Side-chain swaps in a nanobody designed against Csm2

The target is Csm2 from Chloroflexota, a small subunit of type III CRISPR interference complexes.

Target sequence: MGAVIRKRKINKGGRMSTVKEIMNADSSGKEMVTFSDAKGKELARDLKRSQIRNIFAEARKIESEWGMSSSAAMRSLNMLKPKLAYQAKRHKEVEPLRLVLVEAIDEVGNAKTEGEREQKFQRFMDLFESILAYHRFHGGN

The site is a mostly helical surface, with a short loop at one edge, that mixes charged and nonpolar side chains. The binder is a nanobody, numbered sequentially along its chain rather than by an antibody convention.

Starting design: QVQLQESGGGLVQPGGSLRLSCAASGTINTGFSRGWYRQAPGKERELVASILPLDLKIYAESVEGRFTISRDNVKNTLYLQMNSLKPEDTAMYYCRDRGPGSWGQGTQVTVSS

Structure prediction before any mutation:
């Protein structure tokens, strides 16, 4: 019987998405790098190097803010979501990146302690950096 | 808790080479990146090179082809080989481990004739 597997089925005890696994588990970082290789290759087809670098620059600014005020930085991180939605509406090639980043940002926001939130933010930054690296590796211009 | 200690900085002439070392004491979480950053006077700290899991390496455009990041997981030491040094590379160089969020105290690199 070829039963249909529901995407993102949220059974209690169901499978996490790959991004959620990267943000919440993946202690070795192996899943992050493997995922980023595939995502970077996908993005390299249409997403330009300047586009992904400009978005990453916003994340770097938020990282700098985190050192001064984690609450201000978290507000800025949450505001990245609507900015990405606007960009993806204007430039469809941004959408695959937006879906990854929004899911990762939500996991940062779901952290229960400040220490956990900071650590998940650092994982978000590593995830984004690895995607940027593979986008360049796979010939993104 | 991880403590990071940089070494290997110094004064060197343009075109010269230096190798920076960053020794870590304590347990390293290999699931996060480790990297080198630099800060020149009056400027913001910027990424120079980073190693992510599975040995994925990232370089700033200004150093690509001249600098090589590497690590020795047995010694818990991160390295930065800097070749063809330019005056623009003059800065305090910091090691970072993104897992614990730690920074070292820095080592000065000065490229001057």
């Amino acid at each position: 019987m070829g039963a249909v597997i529901r995407k993102r089925k949220i059974n209690k005890g169901g499978r996490m998405s790959t991004v959620k696994e990267i943000m919440n588990a993946d202690s070795s970082g192996k899943e992050m790098v493997t995922f980023s290789d595939a995502k970077g290759k996908e993005l390299a087809r249409d997403l330009k190097r300047s586009q992904i670098r400009n978005i990453f620059a916003e994340a770097r600014k938020i990282e700098s803010e985190w050192g001064m005020s984690s609450s201000a930085a978290m507000r800025s991180l949450n505001m990245l979501k609507p900015k990405l939605a606007y960009q993806a509406k204007r430039h469809k090639e941004v959408e695959p990146l937006r879906l990854v980043l929004v899911e990762a940002i939500d996991e940062v926001g779901n952290a229960k302690t400040e220490g956990e939130r900071e650590q998940k933010f650092q994982r978000f930054m590593d995830l984004f950096e690895s995607i940027l690296a593979y986008h360049r590796f796979h010939g993104g211009n | 808790q991880v403590q990071l200690q940089e070494s290997g900085g110094g004064l060197v002439q343009p075109g010269g080479s230096l190798r920076l070392s960053c020794a870590a004491s304590g347990t390293i979480n290999t699931g996060f990146s480790r990297g080198w950053y630099r800060q020149a006077p009056g400027k913001e700290r910027e990424l120079v090179a980073s190693i992510l899991p599975l040995d994925l390496k990232i370089y700033a455009e200004s150093v690509e082809g001249r600098f090589t990041i590497s690590r020795d997981n047995v010694k818990n030491t991160l390295y930065l080989q800097m070749n063809s040094l330019k005056p623009e590379d003059t800065a305090m160089y910091y090691c970072r481990d993104r897992g614990p969020g730690s920074w070292g105290q820095g080592t000065q690199v000065t490229v001057s004739s």

At the start, the binder's CDR1 lies near target Arg123, its CDR2 stretches from target Gly29 to Tyr134, and its CDR3 meets acidic residues. All structures and binding effects described here are computed, not measured. Swaps always refer to the binder, and each mutant is made from and compared with the best design so far.

Mutant 1. Binding with Gly101→Leu is predicted to worsen sharply. This CDR3 glycine has no lasting contact with Csm2, whereas leucine reaches target Glu118 and Gln122. The added contact does not explain the loss, and the starting design stays.

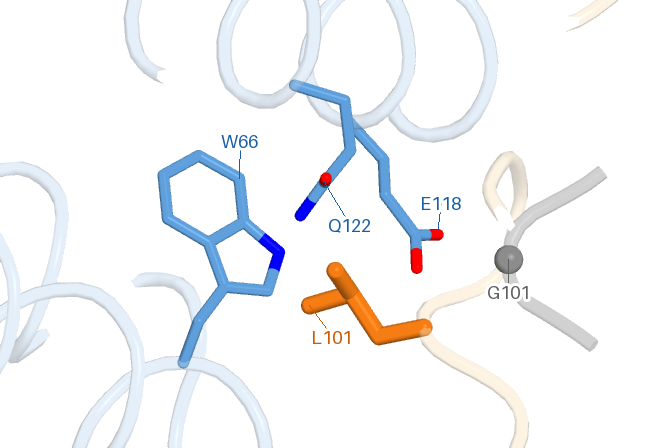
Gly101→Leu beside target Trp66, Glu118 and Gln122, with the old side chain gray, the new one orange and target residues blue. Each close-up shows one of several predicted models, with close polar atoms joined by dashes; the text goes by what most predictions agree on, which may be fewer bonds.

Mutant 2. Our calculations indicate that Thr30→Ile is roughly neutral toward complex formation. The CDR1 threonine only grazes target Ser28, and isoleucine just brushes Ser27 and Ser28. A more hydrophobic side chain probably has little to bury at this edge, and the swap is not kept.

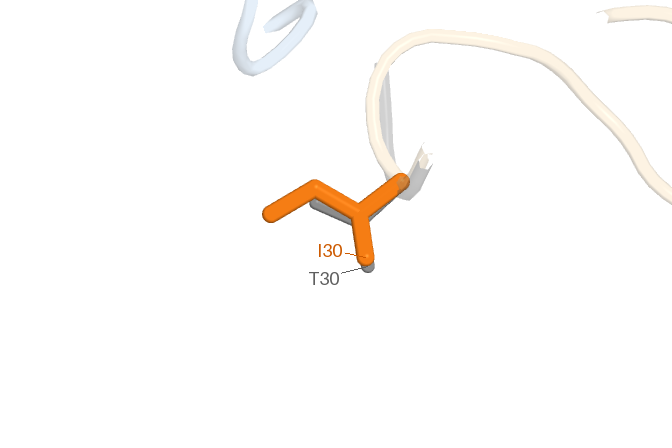
Thr30→Ile, with no target residue close enough to be drawn.

Mutant 3. Given Asn29→Asp, Ser33→Gly, Ile58→Phe and Gly101→Leu, the model expects greatly improved binding. In CDR2, Ile58 touches target Glu129 and Ala133, while the larger phenylalanine spans Arg53, Phe56, Leu132 and Ala133, a largely nonpolar patch suited to a ring. In CDR1, Gly33 gives up serine's side-chain hydrogen bond to target Asp126 but keeps the backbone one, and Asp29, like asparagine, only skims target Ser27. Leu101 touches target Glu118. Binder Tyr37 and Leu47 also gain contact with target Arg60 and Phe56, respectively, and binder Ser50 hydrogen-bonds to target Glu129.

Phe58 is a plausible contributor, but no swap can be credited alone. Leu101, unfavorable by itself, shows that a swap can lose alone yet belong to a winning set. All four are carried forward as the best design so far.

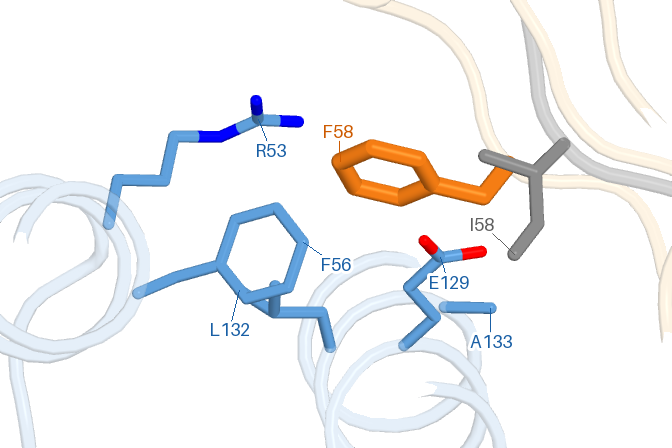
Ile58→Phe among target Arg53, Phe56, Glu129, Leu132 and Ala133.

Mutant 4. Binding with Phe32→Asp, Gly33→Asn, Leu52→Asn and Arg98→Thr is predicted to fall steeply. The model cannot place this mutant reliably, so only the old contacts offer clues. Phe32 rests against target Gln119, Gln122 and Arg123, and Leu52 against Asp126, Glu129 and Ser130. Arg98 forms salt bridges with target Glu63, Asp126 and Glu129. Removing both nonpolar bulk and a complementary charge may be too much, and the set is dropped.

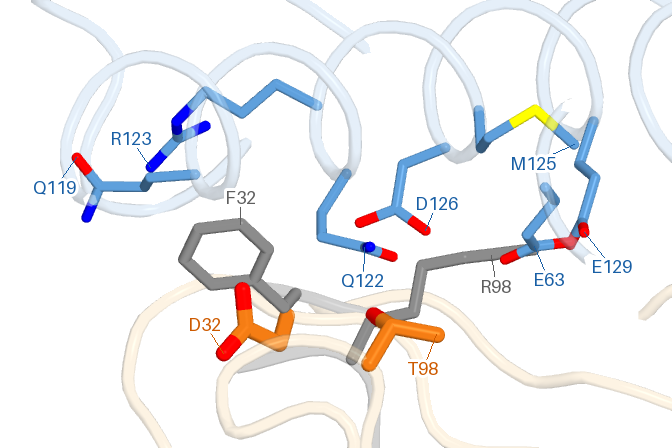
Arg98→Thr and Phe32→Asp laid onto the earlier pose, near target Glu63, Gln122, Arg123, Asp126 and Glu129.

Mutant 5. Our calculations indicate that Arg98→Lys leaves complex formation about unchanged. Lysine keeps the salt bridges to target Asp126 and Glu129, but loses the one to Glu63, the hydrogen bond to Gln122 and the contact with Met125. Binder Tyr37 picks up a hydrogen bond to target Glu63. Positive charge seems to matter more here than arginine's particular shape, but with no clear gain, Arg98 stays.

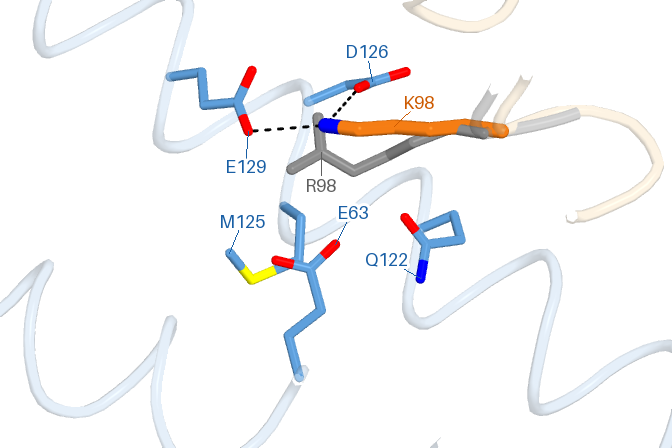
Arg98→Lys with target Glu63, Gln122, Met125, Asp126 and Glu129.

Mutant 6. Given Phe32→Trp, the model expects much diminished binding. Tryptophan keeps phenylalanine's contact with target Arg123 but leaves Gln119 and Gln122. It lies instead against target Ile22, Asp26, Gly29, Met32 and Asp126, and hydrogen-bonds to the backbone of Asp26 and Ser27. The larger ring may not fit the original niche, and its new contacts do not appear to compensate. Phe32 stays.

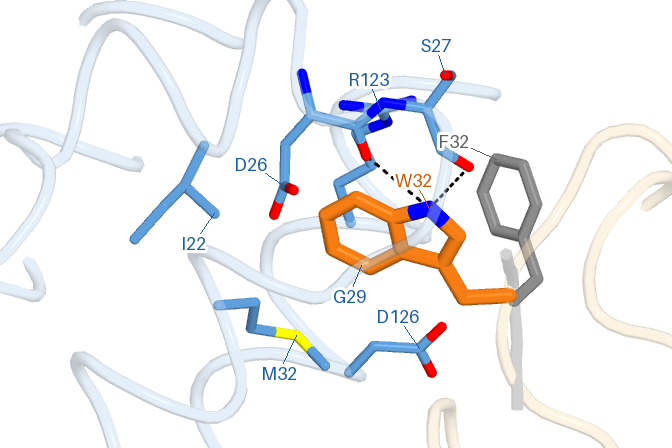
Phe32→Trp with target Ile22, Asp26, Ser27, Gly29, Met32, Arg123 and Asp126.

Mutant 7. Binding with Gly33→Asn, Pro53→Asn, Leu54→Gln and Leu56→Trp is predicted to be far weaker. No dependable binding arrangement emerges. In the unchanged CDR2, Pro53 meets target Gly29 and Met32, Leu54 meets Lys30 and Val33, and Leu56 meets Ser130, Ala133 and Tyr134. Polar amides and a bulky ring may spoil this nonpolar surface, while Asn33 could crowd the backbone bond to target Asp126. None is kept.

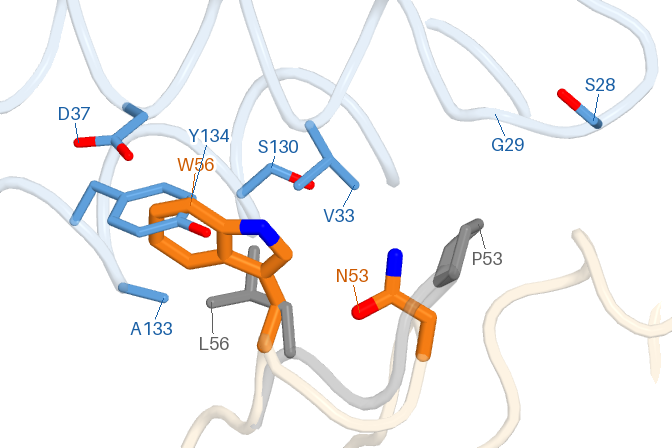
Leu56→Trp and Pro53→Asn laid onto the earlier pose, near target Gly29, Val33, Ser130, Ala133 and Tyr134.

Mutant 8. Our calculations indicate that Pro100→Ser favors complex formation. Neither residue holds a steady contact with Csm2. Elsewhere, binder Tyr37 gains a hydrogen bond to target Glu63, while binder Arg96 loses its salt bridge to that residue. Replacing the rigid proline may let CDR3 settle differently, though the contacts do not establish this. Ser100 joins the best design so far.

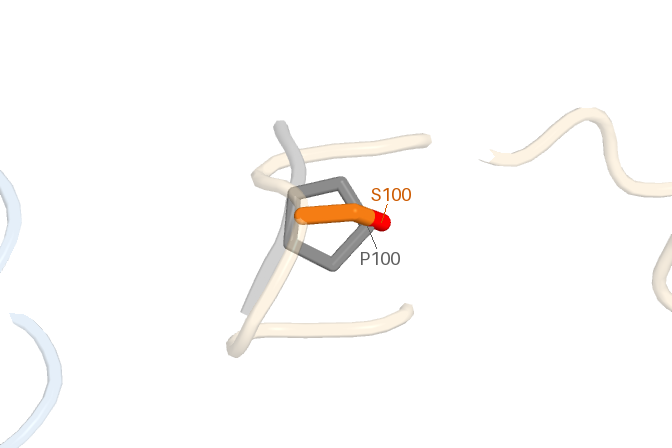
Pro100→Ser, with no target residue near enough to be shown.

Mutant 9. Given Phe32→Gly, Gly33→Ser, Phe58→Ile and Leu101→Arg, the model expects severely diminished binding. Gly32 loses the ring's contacts with target Gln122 and Arg123. Ile58 retains target Glu129 and Ala133 but no longer reaches Phe56 or Leu132, and binder Leu47 also loses target Phe56. Ser33 hydrogen-bonds to target Asp126, though the backbone bond is gone. Arg101 adds a salt bridge to target Glu118 and a hydrogen bond to the Trp66 backbone, while binder Arg98 now sits near the like-charged target Arg60. The lost aromatic packing may outweigh the polar gains, and the set is rejected.

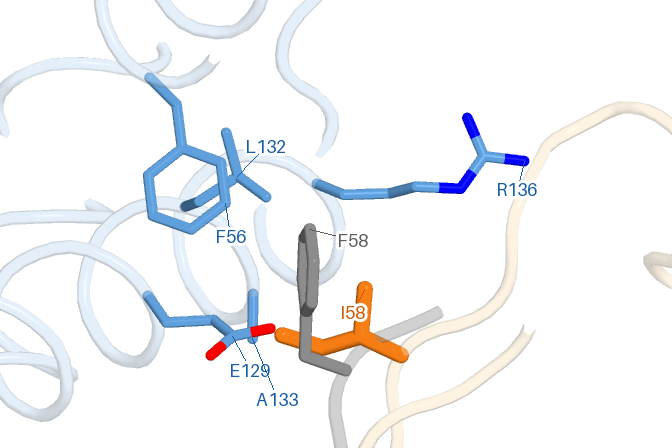
Phe58→Ile beside target Phe56, Glu129, Leu132, Ala133 and Arg136.

Mutant 10. Binding with Leu52→Gly, Pro53→Arg, Leu56→Phe and Phe58→Ser is predicted to worsen greatly. The model finds no convincing placement. Glycine and serine remove bulk that covers the target helix from Asp126 to Ala133, while arginine and phenylalanine add bulk where smaller residues meet target Gly29 and Tyr134. CDR2 probably no longer matches the surface, so these swaps are discarded.

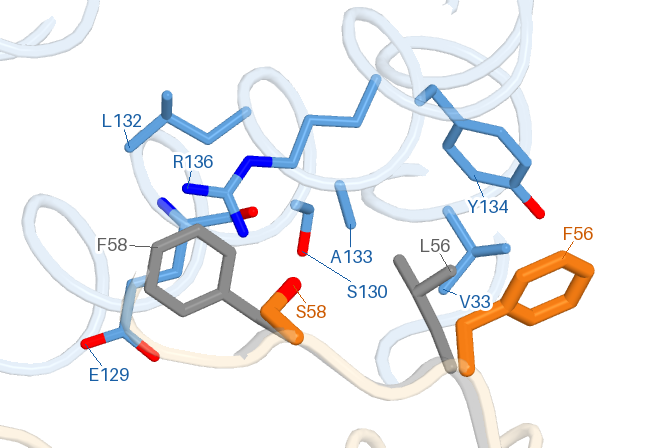
Leu56→Phe and Phe58→Ser laid onto the earlier pose, near target Glu129, Ser130, Leu132, Ala133 and Tyr134.

Mutant 11. Our calculations indicate that Pro53→Leu, Phe58→Leu, Arg96→Gln and Gly99→Gln together strongly disfavor complex formation. The mutant's position on Csm2 is uncertain. It gives up the ring beside target Phe56 and alters two CDR3 hydrogen-bonding residues: Arg96, which binds target Gln122, and Gly99, whose backbone binds target Gln119. Replacing proline and glycine could also reshape the loops. The causes cannot be separated, and nothing is kept.

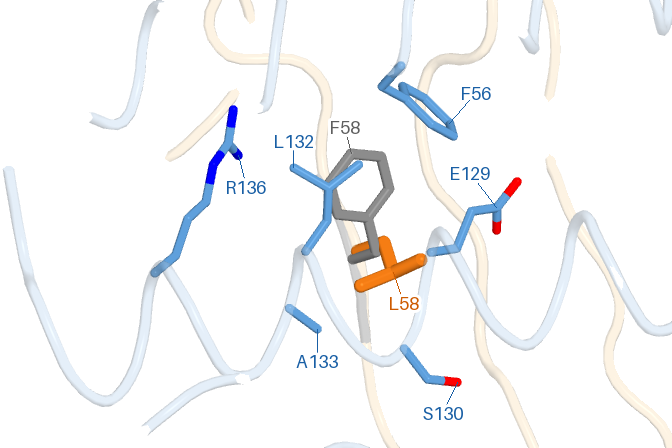
Phe58→Leu laid onto the earlier pose, near target Phe56, Glu129, Leu132 and Ala133.

Mutant 12. Given Phe32→His, Leu54→Ser, Tyr59→Phe and Leu101→Asp, the model expects much poorer binding. It offers no trustworthy complex. Histidine is more polar than the ring against target Gln122 and Arg123, serine probably cannot cover target Lys30 and Val33, and aspartate could repel target Glu118. Tyr59, in CDR2, has no persistent contact to lose. The best design so far stands.

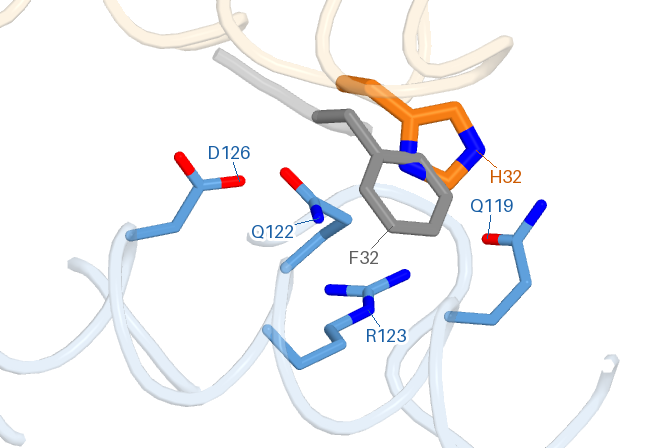
Phe32→His laid onto the earlier pose, near target Gln119, Gln122, Arg123 and Asp126.

Mutant 13. Binding with Leu56→Gln is predicted to drop sharply. Glutamine still touches target Ser130 and Tyr134, and hydrogen-bonds to the side chain and backbone of Ser130, but it loses leucine's contact with Ala133. Those bonds probably fail to repay the cost of taking an amide out of water and giving up nonpolar packing. Leu56 stays.

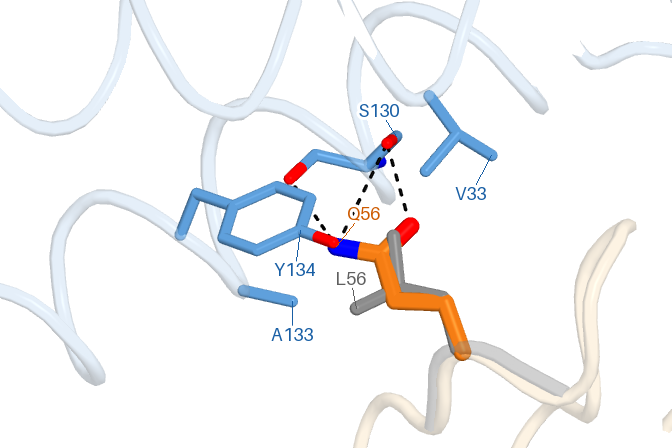
Leu56→Gln with target Val33, Ser130, Ala133 and Tyr134.

Mutant 14. Our calculations indicate that Gly33→Lys, Ser50→Tyr, Phe58→Leu and Leu101→Phe heavily disfavor complex formation. The model does not settle on a credible arrangement. Gly33 and Ser50 are small residues hydrogen-bonded to target Asp126 and Glu129, respectively, so large replacements may crowd that helix. The ring beside target Phe56 is also removed, and another is added near target Glu118. The set is dropped.

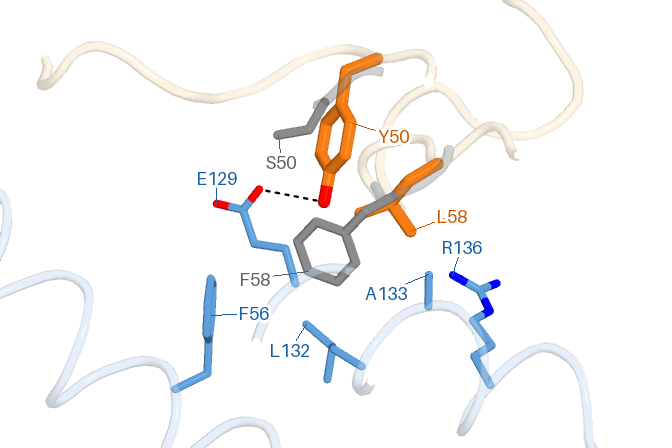
Phe58→Leu and Ser50→Tyr near target Phe56, Glu129, Leu132, Ala133 and Arg136.

Mutant 15. Given Gly31→Ala, Leu52→Ile, Leu54→Ile and Gly99→Glu, the model expects greatly diminished binding. Ala31 and Glu99 keep their backbone hydrogen bonds to target Arg123 and Gln119, respectively, and Ala31 adds contact with target Ser27 and Ser28. Both isoleucines retain the leucines' partners, with Ile54 also touching target Gly29. Elsewhere, binder Phe32 loses target Gln122, and binder Tyr37 and Arg45 lose target Arg60, although binder Arg96 gains a salt bridge to target Glu118. A subtle shift in fit is possible, but the contacts do not clearly explain so large a loss. None is kept.

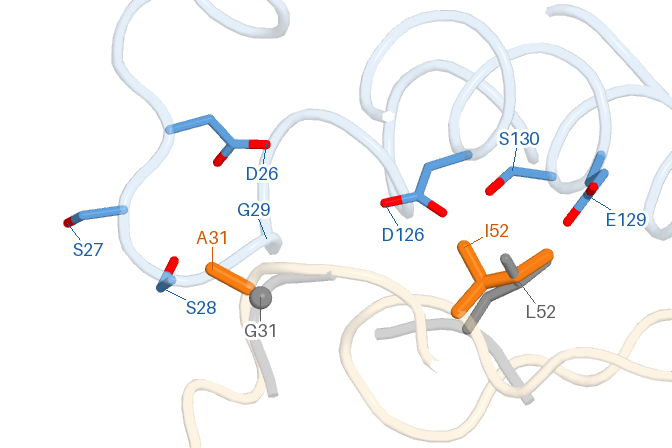
Gly31→Ala and Leu52→Ile near target Ser27, Ser28, Asp126, Glu129 and Ser130.

The overall best is mutant 8, which carries Asn29→Asp, Ser33→Gly, Ile58→Phe, Pro100→Ser and Gly101→Leu. It is predicted to bind far better than the starting design, with a confidently modelled interface.

Final design: QVQLQESGGGLVQPGGSLRLSCAASGTIDTGFGRGWYRQAPGKERELVASILPLDLKFYAESVEGRFTISRDNVKNTLYLQMNSLKPEDTAMYYCRDRGSLSWGQGTQVTVSS

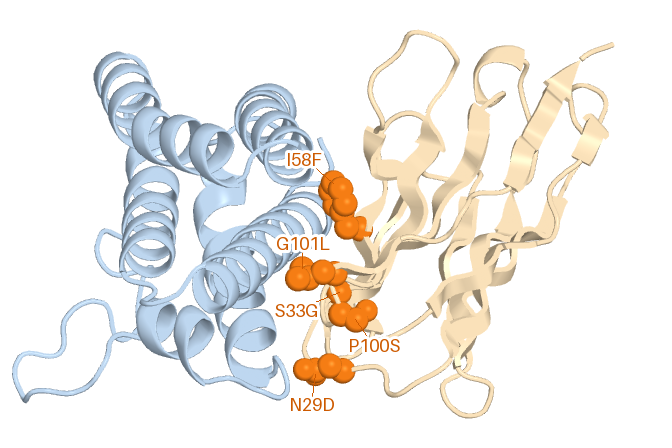
The whole final complex, with the target pale blue, the binder pale orange and side chains that differ from the start as orange spheres.

Against Csm2, the predictions favor well-fitted nonpolar side chains around a positive charge. Single swaps support binder Phe32 over tryptophan beside target Gln122 and Arg123, and Leu56 over glutamine against target Ala133 and Tyr134. At binder position 98, either arginine or lysine suits target Asp126 and Glu129. Serine is preferred to proline at position 100, apparently without direct contact.

Evidence from combined swaps is less certain. It favors binder Phe58 against target Phe56 and Leu132, Leu52, Pro53 and Leu54 along CDR2, and small residues at 31, 33, 50 and 99, where hydrogen bonds hold the binder close. The framework also contributes, with binder Tyr37, Arg45 and Leu47 around target Arg60, and binder Glu64 paired with target Arg49 and Arg136. The predictions argue against stripping out the aromatic rings, making the CDR2 leucines polar, crowding the small positions, or assuming that extra contacts mean a better design.